# Designing a minibinder against a Roseivirga pacifica GIY-YIG nuclease family protein

A loop aspartate is the only acidic residue in this site on the target, a GIY-YIG nuclease family protein from Roseivirga pacifica. The site also includes several basic residues and a stretch rich in proline and phenylalanine near the C-terminus. The binder is a helical miniprotein of 84 residues.

Target sequence: MFFVYVLVSKVDLSTYVGFTSDLEARLKRHNAGETKSLRSKIPLVIAYYEAYRTQEMAIAREQELKKNRSAKERLFNRIFPNGPFV

Starting binder: QESSAELTRRVLRYLHRRARSASGSDAERMQRAMKELRAILRRGRNDRALLERRLAEFARNREFAALFGSSGSPSSLRARMRAQ

In silico complex, binder last:
């Protein structure tokens, strides 16, 4: 299974979209500071994920959420009705 | 008692809720306010005095103060948030 996930920062409540085949390992690497753009926002928690059977499906979904404002807004309104929170 | 960082996070949640139904210049103002509040949290994460100074400046900023009324102090922000 391949996962598209949404992180929330406990510091500033900002969000990040990514994909992985291993949610636990990927979250540990983010919180270890391996993603340069997220270092100032650690600690991060997984607020949402979607599972896909193939890597190609997960990549397409990640790109949709990163590139299509309406798709991201529709998802975020559903999963964060009162805003991202920790 | 609620810290300034906790107040800032509560204000962010409040603005997220309002922004869902806002449009035009109101939505843009809310997005700019949220961006500034997130920067305040990041820059002041290990510096309480800096966070408090920047939050007070935010509260006195005329553009952002309009979202919470005419005051412009962190205390006024707390009072307005509680009245909701």
């Amino acid at each position: 299974m391949f996962f598209v996930y949404v992180l929330v920062s406990k510091v500033d409540l900002s969000t990040y979209v990514g994909f992985t085949s291993d949610l636990e390992a990927r979250l540990k690497r983010h919180n270890a500071g391996e993603t340069k753009s997220l270092r100032s926002k650690i600690p991060l928690v997984i607020a949402y994920y979607e599972a896909y059977r193939t890597q190609e499906m997960a990549i397409a979904r990640e790109q949709e959420l990163k590139k299509n404002r309406s798709a991201k807004e529709r998802l975020f309104n559903r999963i964060f009705p009162n805003g991202p929170f920790v | 008692q609620e810290s300034s960082a906790e107040l800032t996070r509560r204000v962010l949640r409040y603005l997220h809720r309002r922004a869902r139904s806002a449009s035009g210049s109101d939505a843009e103002r809310m997005q700019r306010a949220m961006k500034e509040l997130r920067a305040i949290l990041r820059r002041g994460r290990n510096d309480r005095a800096l966070l408090e100074r920047r939050l007070a400046e935010f509260a006195r900023n005329r553009e952002f103060a309009a979202l919470f009324g005419s005051s412009g102090s962190p205390s006024s922000l707390r009072a307005r948030m509680r009245a909701q």

All structures here are computed, and every binding outcome comes from a prediction of the interface rather than a measurement.

## Binder helix 2 and the loop after it

The first variant combines R42->E in helix 2 with R45->A in the following loop, and predicted binding is weaker. Neither it nor the starting design can be placed reliably on the target, so contacts cannot explain the difference. Both arginines stay.

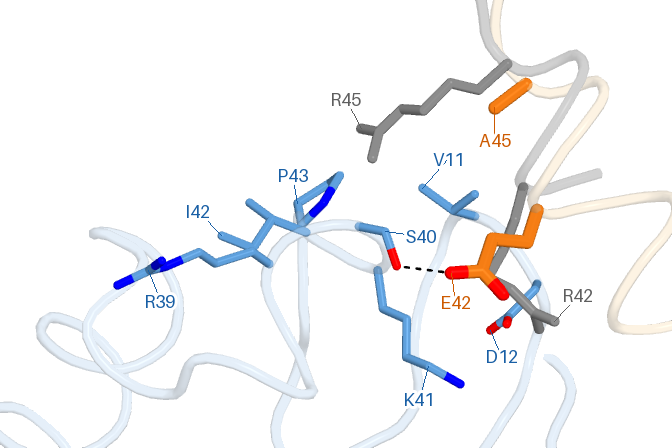
R42->E and R45->A near target D12, S40 and I42, with old side chains in gray, new ones in orange and target residues in blue. Only one of the repeated predictions is pictured each time, with dashes for its possible hydrogen bonds; only those that persist from model to model count as bonds in the text.

Pairing R38->Q in helix 2 with R80->L in helix 5 is predicted to be beneficial, and this becomes the best design so far. The binder now has a defined position, in which Q38 rests against target D12 and hydrogen-bonds to its backbone. A glutamine amide suits that job because it can both donate and accept hydrogen bonds. Binder L80 makes no consistent contact, so Q38 is the likelier cause, although the two mutations are not tested separately.

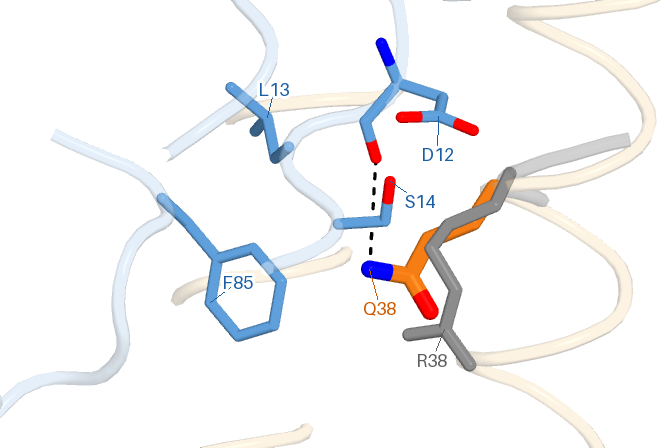
R38->Q beside target D12, L13 and S14.

## Where helices 1 and 2 meet the target's aspartate loop

With L12->Q in helix 1 and Q38->E in helix 2, predicted binding is much weaker. Beforehand, binder L12 lies against target F85 and Q38 holds the backbone of target D12; afterward, there is no reliable placement. Glutamine makes a greasy contact polar, while glutamate puts a negative charge beside an aspartate. Either could be responsible, and neither is kept.

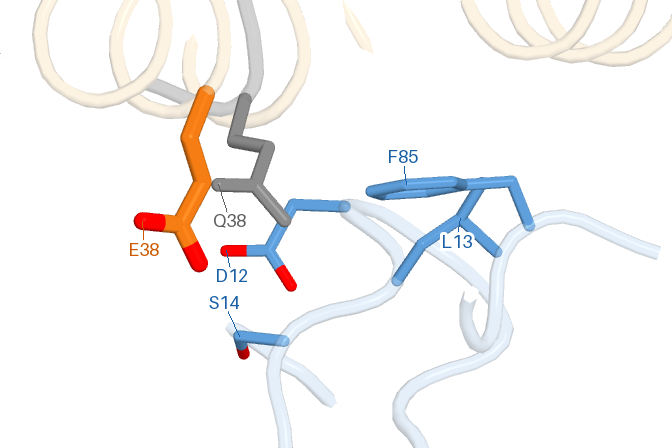
Q38->E overlaid on the earlier design's pose, near target D12 and L13.

The helix 1 pair R9->H and R13->W is predicted to be strongly deleterious. Binder R9 normally hydrogen-bonds to the backbone of target K10 and V11 and leans on target L13, while binder R13 lies against target F85 and bonds to its backbone. The variant has no well-defined binding mode and is dropped. The two rings probably cannot reproduce the way long, flexible arginines reach backbone carbonyls.

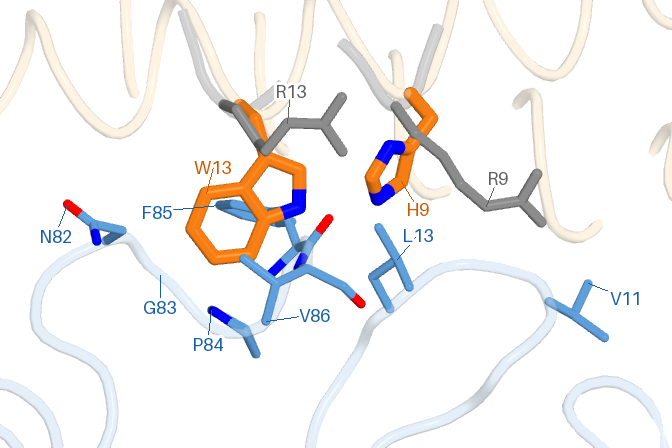
R9->H and R13->W superimposed on the earlier pose, with target V11, L13 and F85.

R42->E and R45->A come up again, now in the design carrying Q38 and L80, and predicted binding is much weaker. This time the parent shows what is lost. Binder R42 forms a salt bridge with target D12 and touches S40 and K41, while binder R45 rests on target V11 and bonds to the backbone of S40 and I42.

Glutamate might relieve repulsion from target K41, but it would also face D12 with a like charge, and alanine has no side-chain hydrogen bond donor. The variant cannot be placed with confidence, so the arginines remain.

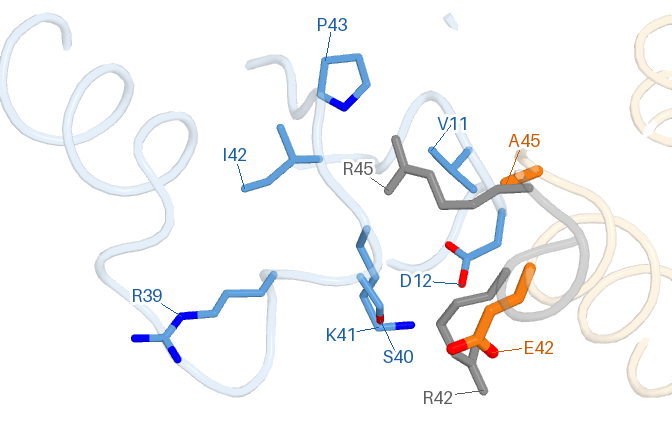
R42->E and R45->A with target V11, D12 and the stretch from R39 to P43.

## The target's C-terminal stretch and the loop around S40

H16->A, in helix 1, makes predicted binding stronger and is carried forward. The histidine touches target N82, G83 and F85 and hydrogen-bonds to the G83 backbone, whereas alanine simply sits against P84. Elsewhere, binder L12 moves from target F85 to target L13, and binder R42 no longer has its charge close to target K41. Removing the ring may let the helices settle more comfortably, even at the cost of a hydrogen bond.

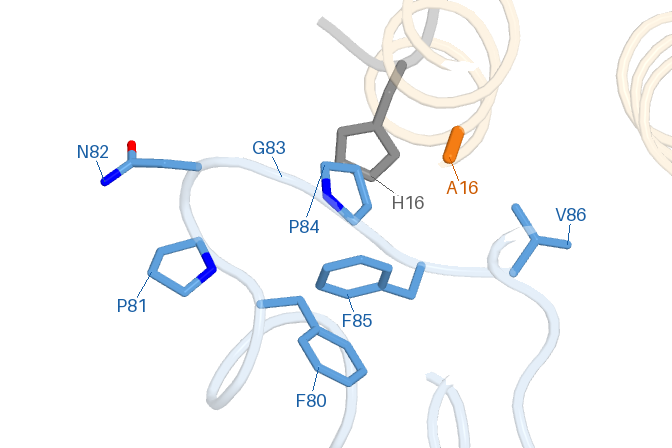
H16->A next to target N82, G83, P84 and F85.

The single mutation R45->W, in the binder loop, is predicted to be strongly deleterious and is discarded. Arginine's contact with target V11 and its bonds to the S40 and I42 backbone give way to an uncertain placement. Tryptophan offers plenty of surface, but its rigid ring seems a poor substitute for a guanidinium group that can bridge neighboring carbonyls.

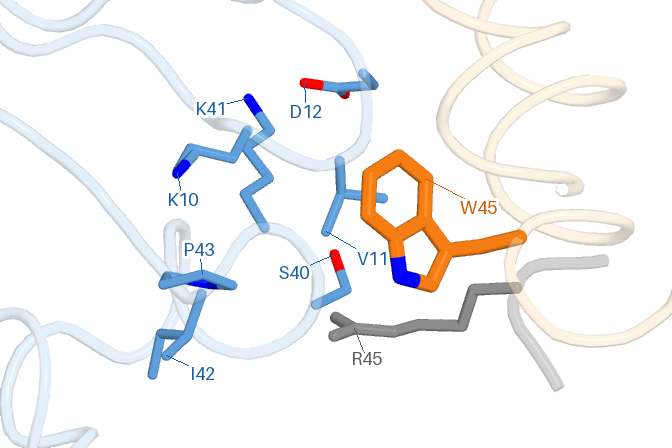
R45->W laid over the earlier pose, beside target V11, S40 and I42.

A16->M and Y17's introduction by R17->Y, both in helix 1, give stronger predicted binding and a new best design so far. Methionine keeps alanine's contact with target P84 and also reaches target L13, as suits a flexible, nonpolar side chain. Tyrosine gives up arginine's contact with P84 and only grazes target N82. The added packing at position 16 is a plausible explanation, but the pair has to share the credit.

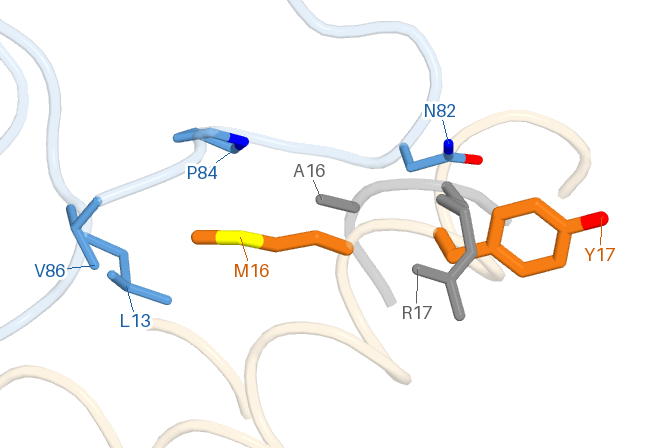
A16->M and R17->Y among target L13, N82 and P84.

Predicted binding is much weaker when R20->Y in helix 1 accompanies R42->M in helix 2. Binder R20 lies against target N77 and P81, hydrogen-bonding to N77 and to the backbone of F80 and P81. Binder R42 supplies the salt bridge to target D12. Methionine cannot form that bridge, and tyrosine is unlikely to rebuild the hydrogen bond network, so either loss could explain why the variant has no clear position. It is set aside.

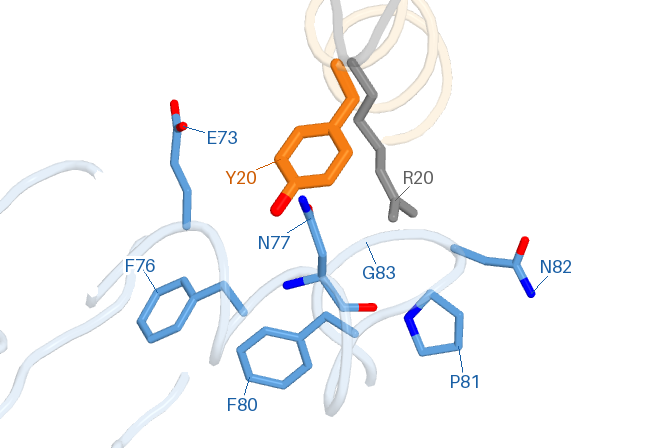
R20->Y overlaid on the earlier pose, near target N77, F80 and P81.

## The binder surface facing target D12

Q38->D together with R45->H is predicted to be strongly deleterious, and neither is retained. In the best design so far, Q38 bonds to the backbone of target D12, and R45 to that of target R39, S40 and I42. With the replacements, no dependable complex emerges. Both are shorter and may fall short of those partners, and aspartate could also repel D12.

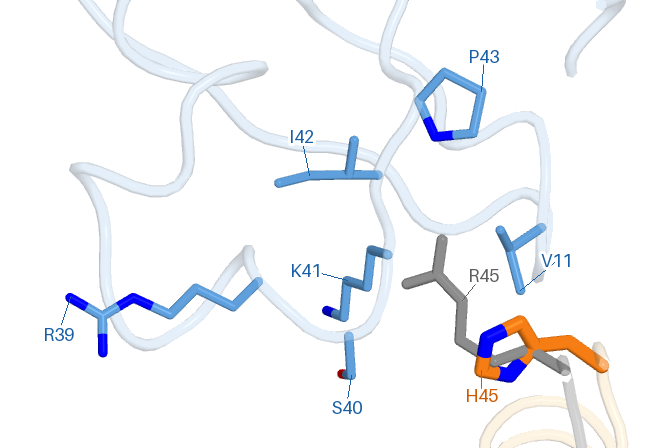
R45->H superimposed on the earlier pose, with target R39, S40 and I42.

Q38->S alone also makes predicted binding much weaker. Glutamine's packing and hydrogen bond at target D12 are replaced by an unresolved interface, so Q38 stays. Serine is neutral and can hydrogen-bond, which suggests that polarity is insufficient here without the necessary reach.

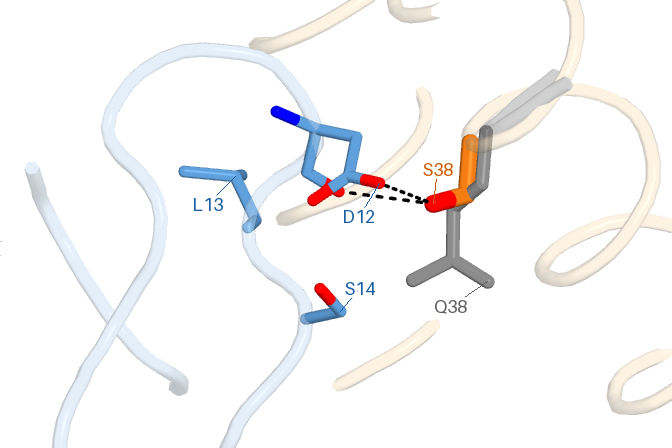
Q38->S opposite target D12, L13 and S14.

## The two helices and the target's exposed backbone

Y17->V in helix 1 gives much stronger predicted binding and joins the best design so far. Valine sits against target N82, which tyrosine only brushed. One helical turn away, binder R13 gains hydrogen bonds to the backbone of target N82 and G83, although R20 loses its packing against target P81 and R42 against target K41. The smaller side chain may make room for the target loop to approach R13, in which case much of its benefit comes through a neighbor.

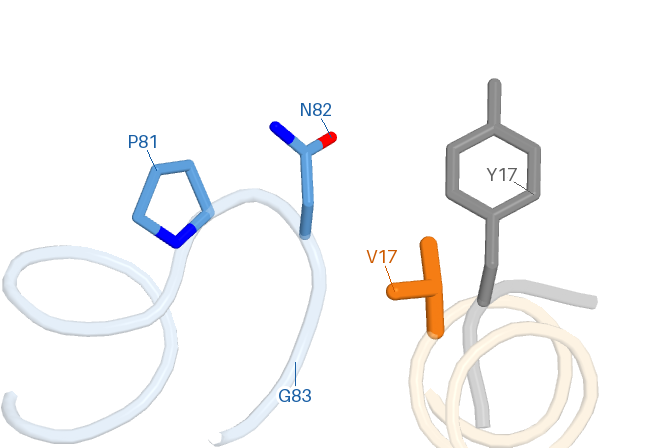
Y17->V alongside target P81, N82 and G83.

R13->M in the same helix is predicted to be deleterious and is not adopted. Methionine preserves arginine's packing against target L13 and F85 but loses the hydrogen bonds to the backbone of N82, G83 and P84. The comparison separates arginine's two roles: a long nonpolar stem appears sufficient to keep the binder in place, while the charged tip appears to add predicted binding strength.

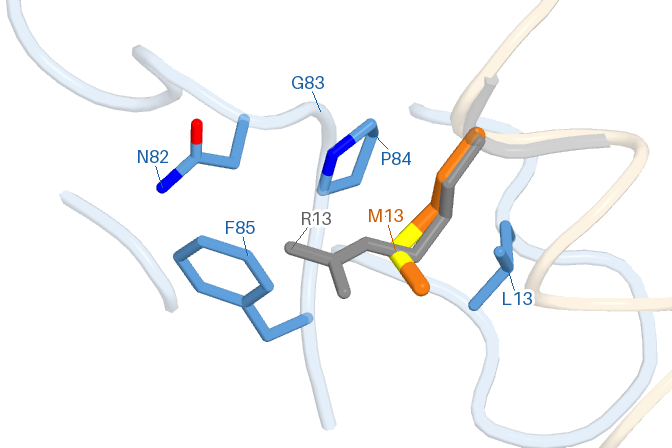
R13->M with target L13 and the stretch from N82 to F85.

Combining R13->V with V17->R leaves predicted binding much weaker. Binder R13's packing and backbone bonds, and V17's contact with target N82, give way to a complex that cannot be modelled confidently. Valine is probably too short at 13, and arginine restores bulk at 17, though their effects cannot be separated. R13 and V17 remain.

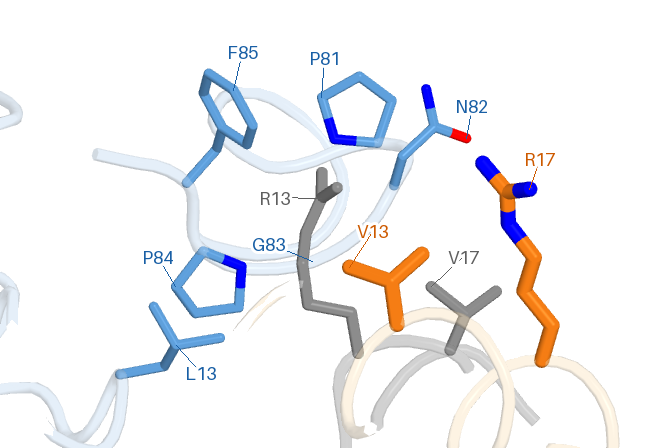
R13->V and V17->R laid over the earlier pose, near target L13, N82 and F85.

Back in helix 2, Q38->V is predicted to be strongly deleterious and is dropped. Valine's side chain cannot make glutamine's hydrogen bond to the backbone of target D12, and the binder again lacks a settled position. Taken with the serine variant, this suggests that position 38 needs both length and a polar tip.

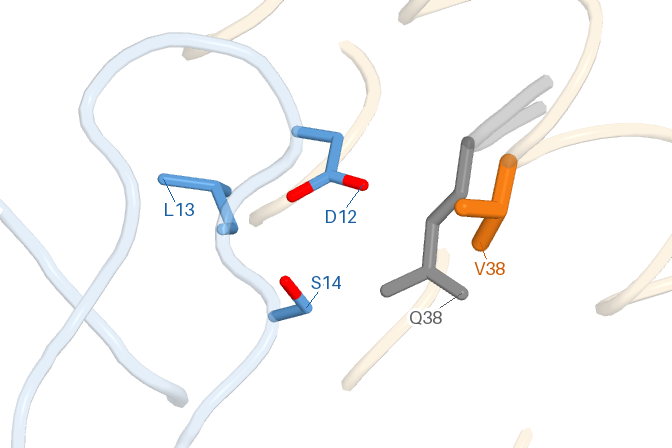
Q38->V overlaid on the earlier pose, beside target D12, L13 and S14.

With R20->T in helix 1, predicted binding is much weaker, so arginine stays. It hydrogen-bonds to target N77 and the backbone of F80 and P81, whereas the threonine variant has no trustworthy placement. A short hydroxyl side chain probably cannot span those partners, and its branching is also less favorable in a helix.

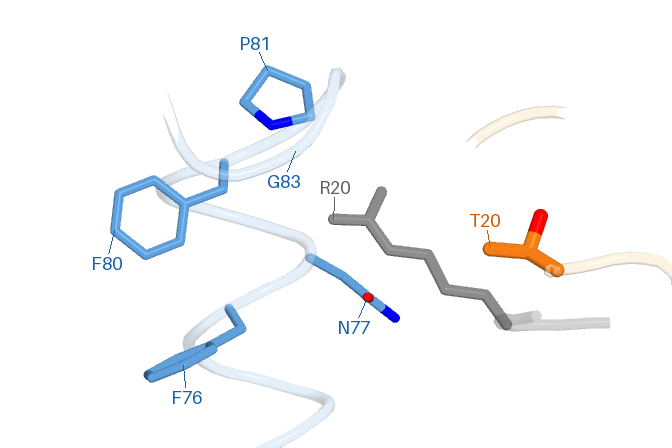
R20->T superimposed on the earlier pose, with target N77, F80 and P81.

## The whole interface

The best design overall carries H16->M, R17->V, R38->Q and R80->L relative to the start. Its predicted binding is much stronger, and its interface is modelled with confidence.

Final binder: QESSAELTRRVLRYLMVRARSASGSDAERMQRAMKELQAILRRGRNDRALLERRLAEFARNREFAALFGSSGSPSSLRALMRAQ

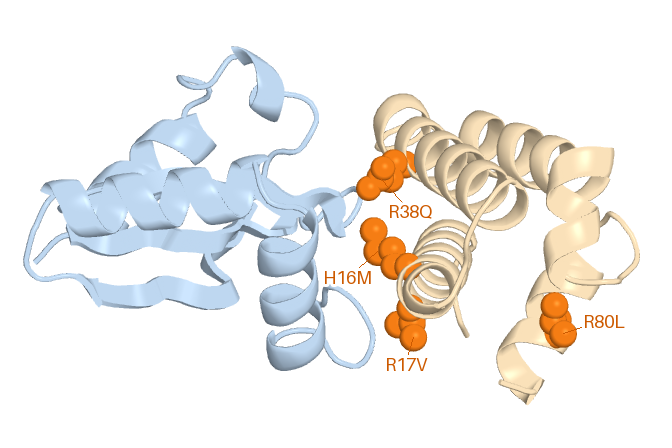
The final complex, with the target in pale blue, the binder in pale orange and side chains that differ from the start as orange spheres.

The predictions favor a binder that reaches the target's exposed loop backbone with long hydrogen-bonding side chains. On helix 1, R9 serves target K10 and V11, R13 serves N82 through P84, and R20 serves N77, F80 and P81. Farther along the binder, a neutral Q38 and a positive R42 meet target D12, while R45 bonds to target S40 and I42.

Between these anchors, the models favor modest nonpolar side chains: binder L12 on target L13, M16 on target P84, a compact V17 on target N82, and L41 on target V11 and D12. They disfavor short side chains at 38, tyrosine compared with valine at 17, and exchanging the interface arginines for aromatic, nonpolar or short residues. Acidic residues facing target D12 also look worth avoiding, although that evidence comes only from paired mutations.